Side-chain replacements in an antibody against a blue copper domain

The target, a blue (type 1) copper domain-containing protein from Hyphomicrobiales: MALAGGAITGLALADVVQSVSQKGREFQPGEITIKRGQSIAIVNDDADLLHHAYLRTTAFSFDSGDQKPGARFEVAFTEAGTFTVRCAIHPKMKLVVTVQ

The starting antibody Fv: VH: QVQLLESGGKLVKPGGSLRLSCAASGFTISDYYMIWIRQAPGKGLEWISYIDPEDGAEIYADSLMGRFTISRDNAKNSLYLQMNSLRTEDTAVYYCARIDENTVVPSDVYLYIDHWGQGTLVTVSS VL: DIVMTQSPLSLPVTPGEPASISCRSSQSLLGNPIDSDLEWYLQKPGQSPQLLIYLASKRFSGVPDRFSGSGSGTDFTLKISRVEAEDAGVYYCMQFLELPLTFGGGTKVEIK

The site spans strands bearing Glu26, Tyr54, Arg56, Arg86 and Lys94, and loops bearing Arg25 and the stretch from Ala88 to Lys92. Target residues have no prefix, while H: and L: mark the antibody's heavy and light chains, each numbered sequentially.

All structures and binding effects here are computed, and however believable, none has been measured. Each mutant is built on and compared with the working design, the best so far.

What follows from H:p.Asp55Ser with H:p.Ser107Asn? H:Asp55, in CDR-H2, rests against Arg56, and H:Ser107, in CDR-H3, grazes Glu26.

Prediction: The mutant ranks higher and becomes the working design. Serine keeps the Arg56 contact, while asparagine lies against Glu26 and hydrogen-bonds to the Phe27 backbone. Its longer reach may help, though either replacement could be responsible.

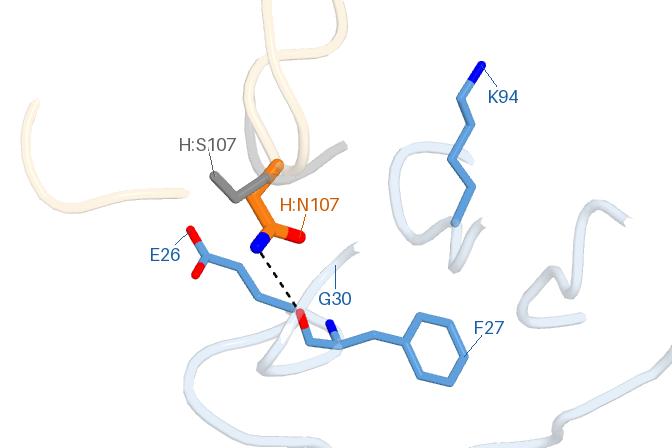
H:p.Ser107Asn near Glu26 and Phe27, with the old side chain gray, the new one orange and target residues blue. These views use one predicted model apiece and draw its polar contacts as dashes; a bond that most other predictions lack is treated as absent in the text.

How does H:p.Ala57Met fare with L:p.Leu99Asn? H:Ala57, in CDR-H2, touches Tyr54 and Arg56. L:Leu99, in CDR-L3, meets Pro91 and shares a backbone hydrogen bond with Ile89.

Prediction: Modelled binding is far stronger, and both replacements are kept. Methionine offers the same partners more surface. Asparagine preserves leucine's contacts and adds a hydrogen bond to the Ala88 backbone, while H:Asp52 and H:Glu54 gain salt bridges to Arg86. Any of these gains could contribute.

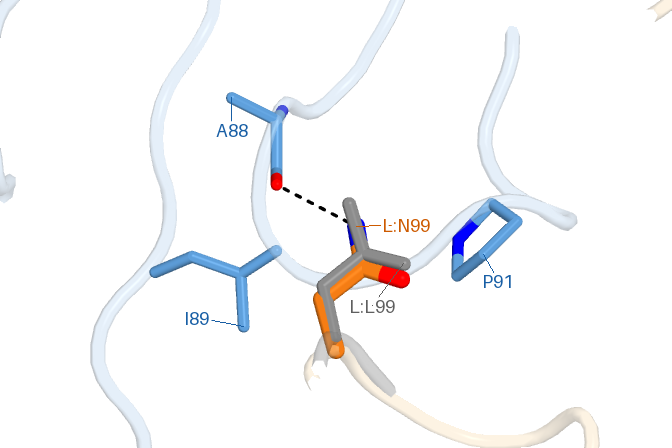
L:p.Leu99Asn beside Ala88, Ile89 and Pro91.

What about H:p.Tyr33Lys with H:p.Ile59Met? H:Tyr33, in CDR-H1, lies against Arg86 and hydrogen-bonds to it and the Pro91 backbone. H:Ile59, in CDR-H2, touches Ala88.

Prediction: This pair ranks lower and is dropped. Methionine reaches Tyr54 as well as Ala88, but lysine puts positive charge beside Arg86, and both CDR-H2 salt bridges to that arginine disappear. Repulsion is a likely cause.

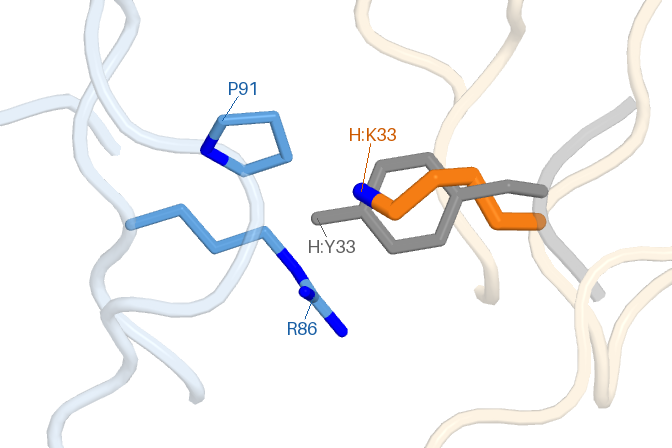
H:p.Tyr33Lys with Arg86 and Pro91.

Suppose H:p.Tyr33His accompanies L:p.Leu97Ile? The tyrosine engages Arg86 and Pro91, and L:Leu97, in CDR-L3, leans on Arg25.

Prediction: The ranking is essentially unchanged, so the working design stays. Histidine only brushes Arg86, and isoleucine still meets Arg25. The tyrosine's hydrogen bonds may be dispensable, unless the second replacement masks their loss.

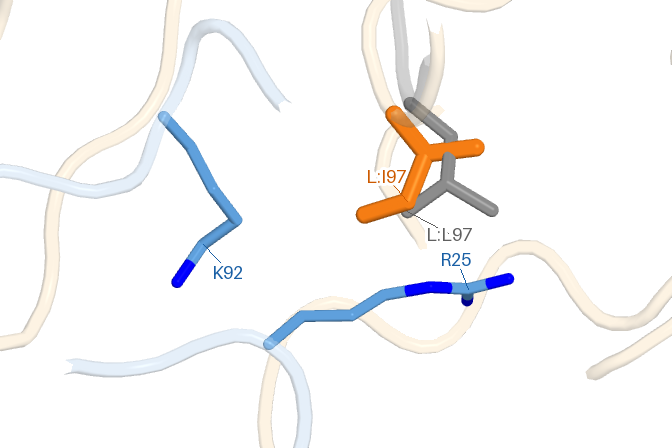
L:p.Leu97Ile near Arg25 and Lys92.

What does L:p.Leu97Ile do alone, where leucine contacts Arg25?

Prediction: It ranks about level and is not kept. Either isomer seems able to cover the arginine, which suggests that isoleucine was hiding no large cost of histidine in the previous mutant.

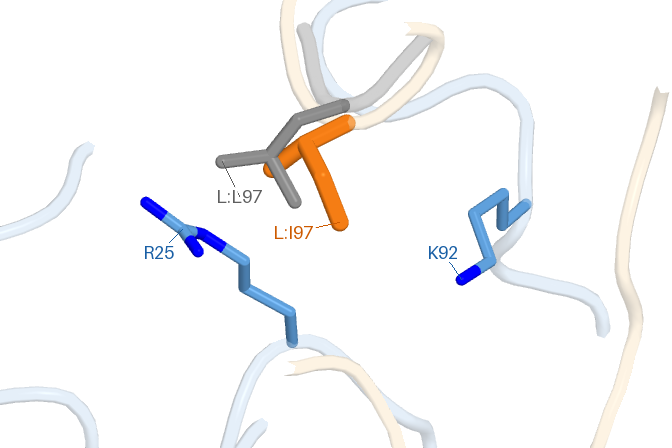
L:p.Leu97Ile alone, with Arg25 and Lys92.

How do H:p.Met57Arg and L:p.Glu98Ile compare with the working design? H:Met57 lies against Tyr54 and Arg56, while L:Glu98, in CDR-L3, skims Ile89, His90 and Pro91.

Prediction: Expected binding is much weaker, and both are discarded. Isoleucine meets Arg25 and His90. The new arginine forms a salt bridge with Asp63 but leaves Arg56, and the CDR-H2 bridges to Arg86 vanish. Added positive charge may unsettle this loop between two target arginines, though isoleucine could share the blame.

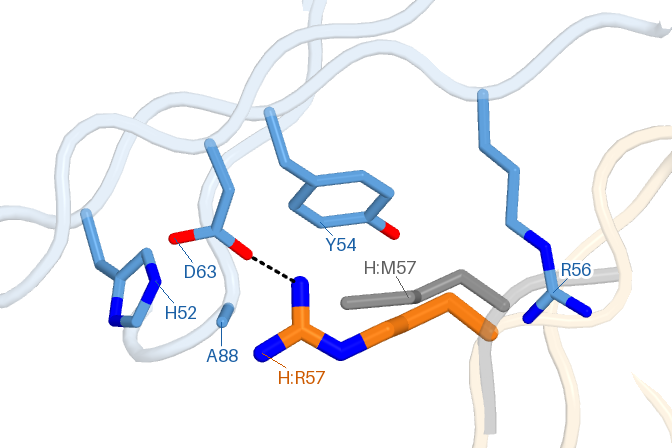
H:p.Met57Arg among Tyr54, Arg56 and Asp63.

What happens with H:p.Tyr33Phe, which removes the hydroxyl from the tyrosine contacting Arg86 and the Pro91 backbone?

Prediction: The mutant ranks higher and takes over as the working design. The ring stays against Arg86 without either hydrogen bond. H:Glu54 now touches Thr84, and H:Ser55 gains contact with Tyr54 and a backbone hydrogen bond to Arg56. Phenylalanine may let CDR-H2 settle more closely while keeping ring contact that histidine largely lost and avoiding lysine's charge.

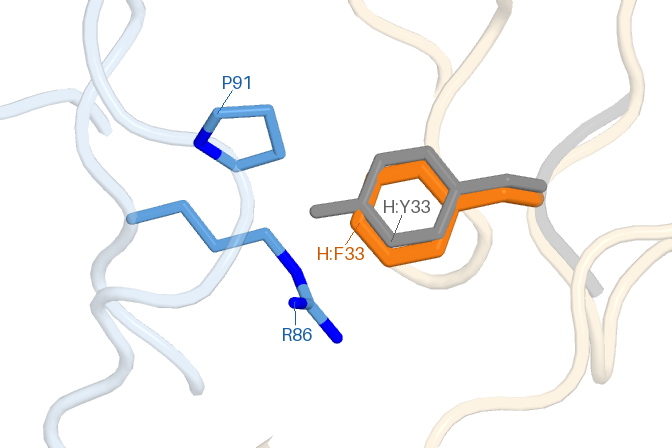
H:p.Tyr33Phe with Arg86 and Pro91.

Does L:p.Leu30Tyr with L:p.Glu98Pro make a difference? L:Leu30, in CDR-L1, hydrogen-bonds to Arg25 through its backbone, and L:Glu98 lightly touches Ile89, His90 and Pro91.

Prediction: Computed binding hardly shifts, and neither is retained. The same contacts persist, probably because a backbone bond and a glancing touch ask little of these side chains.

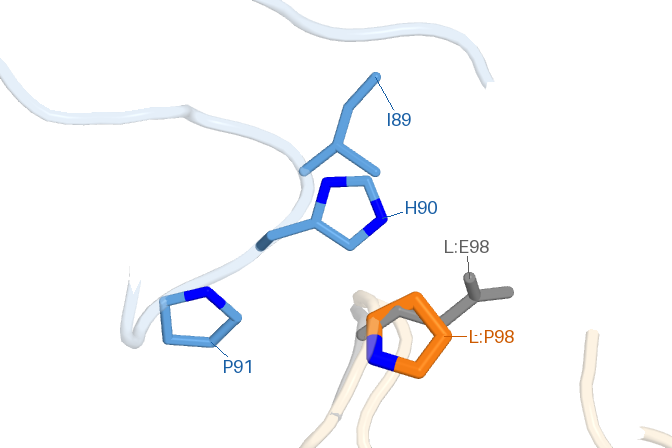
L:p.Glu98Pro beside Ile89, His90 and Pro91.

What comes of L:p.Asn32Arg with L:p.Phe96Tyr? L:Asn32, in CDR-L1, grazes Glu26 and Lys92, and L:Phe96, in CDR-L3, rests on Pro91.

Prediction: The rank holds steady, as does the working design. Arginine gains a salt bridge to Glu26 and a backbone hydrogen bond to Lys92, while tyrosine only skims Pro91 and Lys92. Gain and loss may cancel, or the bridge may be worth little.

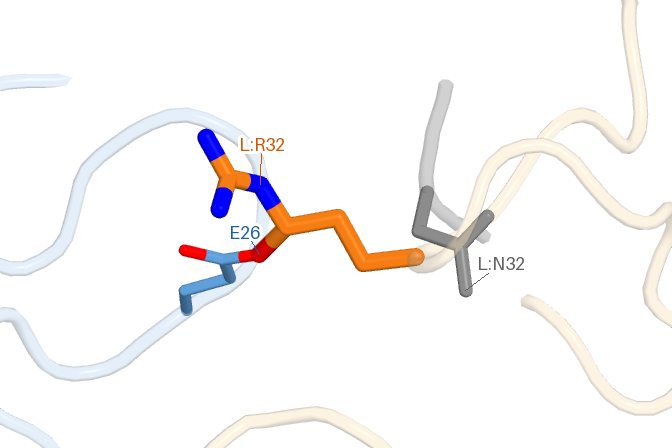
L:p.Asn32Arg near Glu26, with the old binder laid onto the new pose.

How about H:p.Glu54Gln with H:p.Ser55Thr? In CDR-H2, H:Glu54 touches Thr84 and forms a salt bridge with Arg86. H:Ser55 contacts Tyr54 and hydrogen-bonds with Arg56.

Prediction: Weaker predicted binding rules this pair out. Glutamine offers Arg86 only a neutral hydrogen bond, and threonine merely rests on Arg56. Lost charge, crowding by the added methyl group, or both could explain the decline.

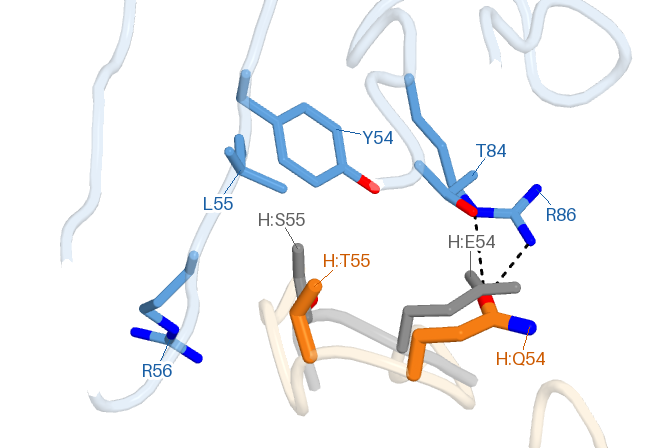
H:p.Glu54Gln and H:p.Ser55Thr with Tyr54, Arg56, Thr84 and Arg86.

Where does L:p.Gly31Leu with L:p.Asn99Asp rank? L:Gly31, in CDR-L1, makes a backbone hydrogen bond to Lys92. L:Asn99 bonds to the Ala88 and Ile89 backbones and touches Pro91.

Prediction: It ranks far lower and is set aside. Leucine trades glycine's bond for simple contact with Lys92. Aspartate holds Ile89 but loses Ala88 and Pro91, plausibly because its charged side chain cannot donate a hydrogen bond to a backbone carbonyl. Leucine's bulk may also hurt.

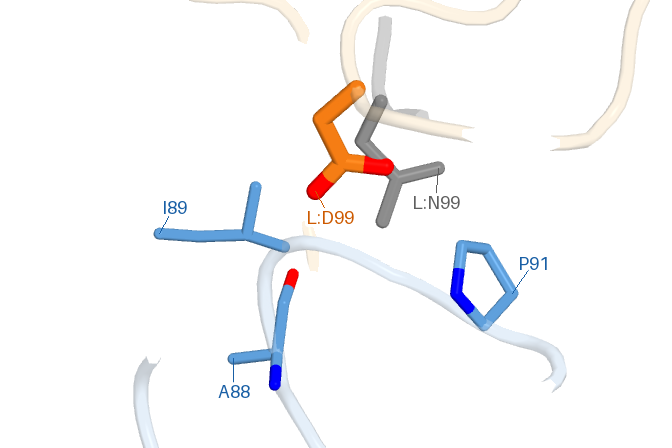
L:p.Asn99Asp beside Ala88, Ile89 and Pro91.

What is the effect of H:p.Val109Ile, where the CDR-H3 valine lies against Lys94?

Prediction: Modelled binding is much the same, so valine stays. Isoleucine also reaches Lys92, but H:Thr103 loses its hydrogen bond to Lys94, perhaps an even trade.

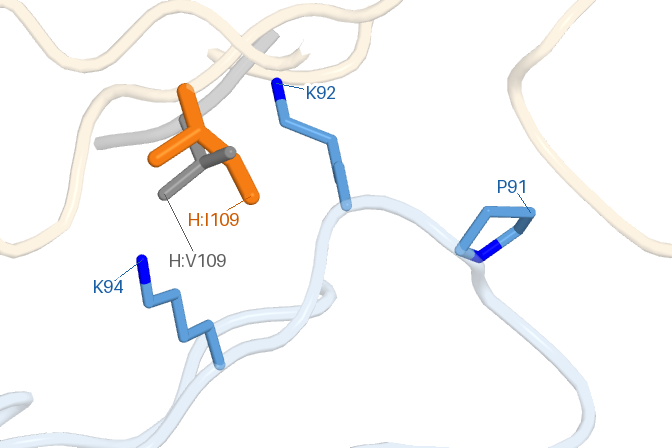
H:p.Val109Ile near Lys92 and Lys94.

What if H:p.Glu101Gly joins L:p.Leu101Arg? H:Glu101, in CDR-H3, forms salt bridges with both Arg86 and Lys94, while L:Leu101, in CDR-L3, brushes Pro91.

Prediction: The mutant falls far lower in rank and is dropped. Glycine makes no lasting contact, arginine still only brushes Pro91, and H:Asp52 and H:Pro53 no longer lie against Arg86. Losing the double bridge is a likely cause, though adding arginine against this basic surface may compound it.

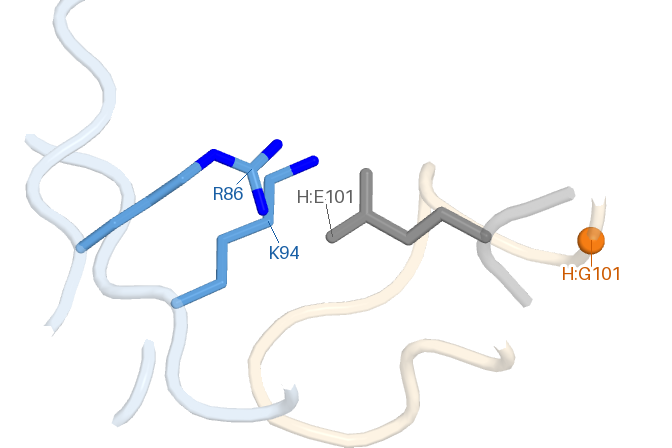
H:p.Glu101Gly with Arg86 and Lys94.

How does H:p.Asp52Asn perform with L:p.Phe96Glu? H:Asp52, in CDR-H2, hydrogen-bonds to Tyr54 and lies against it and Arg86. L:Phe96 covers Pro91.

Prediction: Expected binding is weaker, leaving the working design in place. Asparagine keeps the hydrogen bond but brings no negative charge to Arg86, and glutamate scarcely reaches Pro91. H:Ser55 also loses some contacts. Either replacement could be the cause.

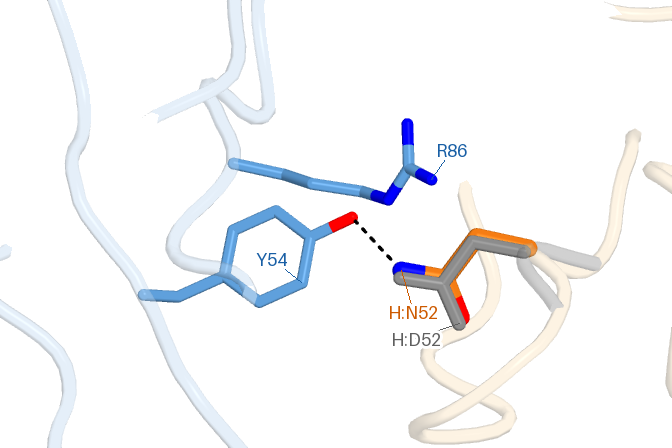
H:p.Asp52Asn with Tyr54 and Arg86.

What results from H:p.Glu54Asp with L:p.Gly31Ser? The glutamate touches Thr84 and pairs with Arg86, and the glycine's backbone bonds to Lys92.

Prediction: The two designs rank alike, and neither replacement is adopted. Aspartate preserves both contacts, suggesting that charge matters more than length here. Serine touches Lys92 without the backbone bond, so that bond's loss alone probably does not explain the L:p.Gly31Leu mutant.

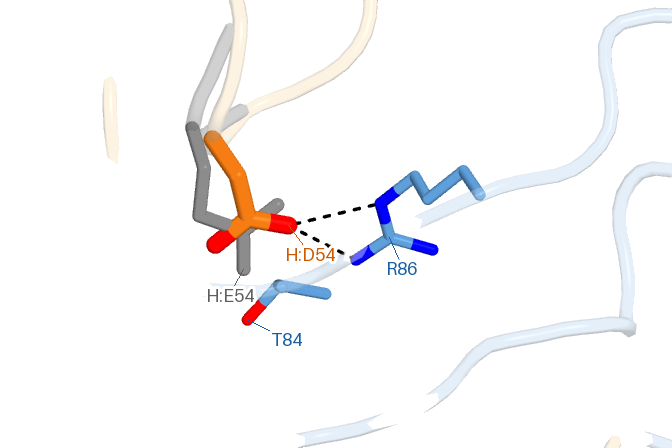
H:p.Glu54Asp with Thr84 and Arg86.

And H:p.Asp52Thr with L:p.Phe96Leu? The aspartate engages Tyr54 and Arg86, and the phenylalanine rests on Pro91.

Prediction: This mutant ranks lower and is not kept. Threonine touches only Arg86, leucine just grazes Pro91, and H:Glu54 loses its salt bridge. Both mutants at H:52 also replace L:Phe96, so the effects cannot be separated, although tyrosine loosened the Pro91 contact without a net penalty.

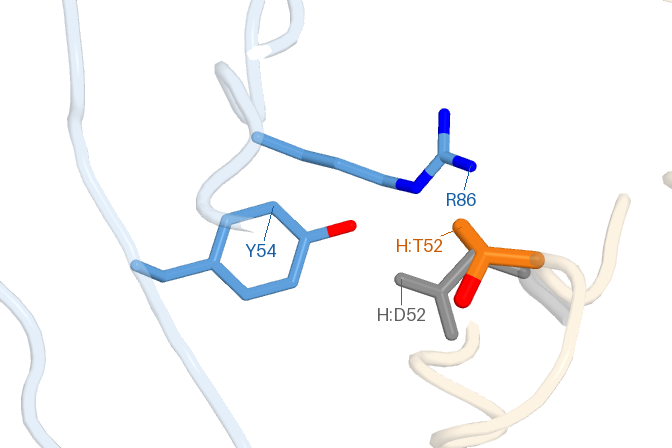
H:p.Asp52Thr with Tyr54 and Arg86.

The best design overall carries H:p.Tyr33Phe, H:p.Asp55Ser, H:p.Ala57Met, H:p.Ser107Asn and L:p.Leu99Asn. It ranks far higher than the start, and its interface is predicted with confidence.

Its sequence: VH: QVQLLESGGKLVKPGGSLRLSCAASGFTISDYFMIWIRQAPGKGLEWISYIDPESGMEIYADSLMGRFTISRDNAKNSLYLQMNSLRTEDTAVYYCARIDENTVVPNDVYLYIDHWGQGTLVTVSS VL: DIVMTQSPLSLPVTPGEPASISCRSSQSLLGNPIDSDLEWYLQKPGQSPQLLIYLASKRFSGVPDRFSGSGSGTDFTLKISRVEAEDAGVYYCMQFLENPLTFGGGTKVEIK

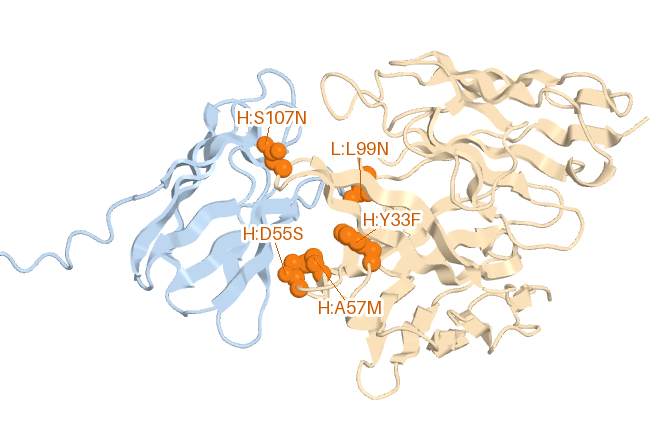
The whole final complex, with the target pale blue, the binder pale orange and side chains that differ from the start as orange spheres.

Against this target, the predictions favor acidic side chains around Arg86 and Lys94: glutamate at H:101, either acid at H:54 and probably aspartate at H:52. Phenylalanine at H:33 supplies a ring against Arg86, the only gain traced to a single replacement. Serine at H:55 and methionine at H:57 suit Tyr54 and Arg56, and asparagine at H:107 suits Glu26. The Ala88 to Pro91 loop appears to prefer a neutral hydrogen-bond donor at L:99, with an aromatic ring at L:96 nearby.

Conservative replacements at L:97 and H:109 make little predicted difference. The changes to avoid, all inferred from paired replacements, are positive charge at H:33, H:57 or L:101, loss of the acids around Arg86, negative charge at L:99 and possibly bulk at L:31.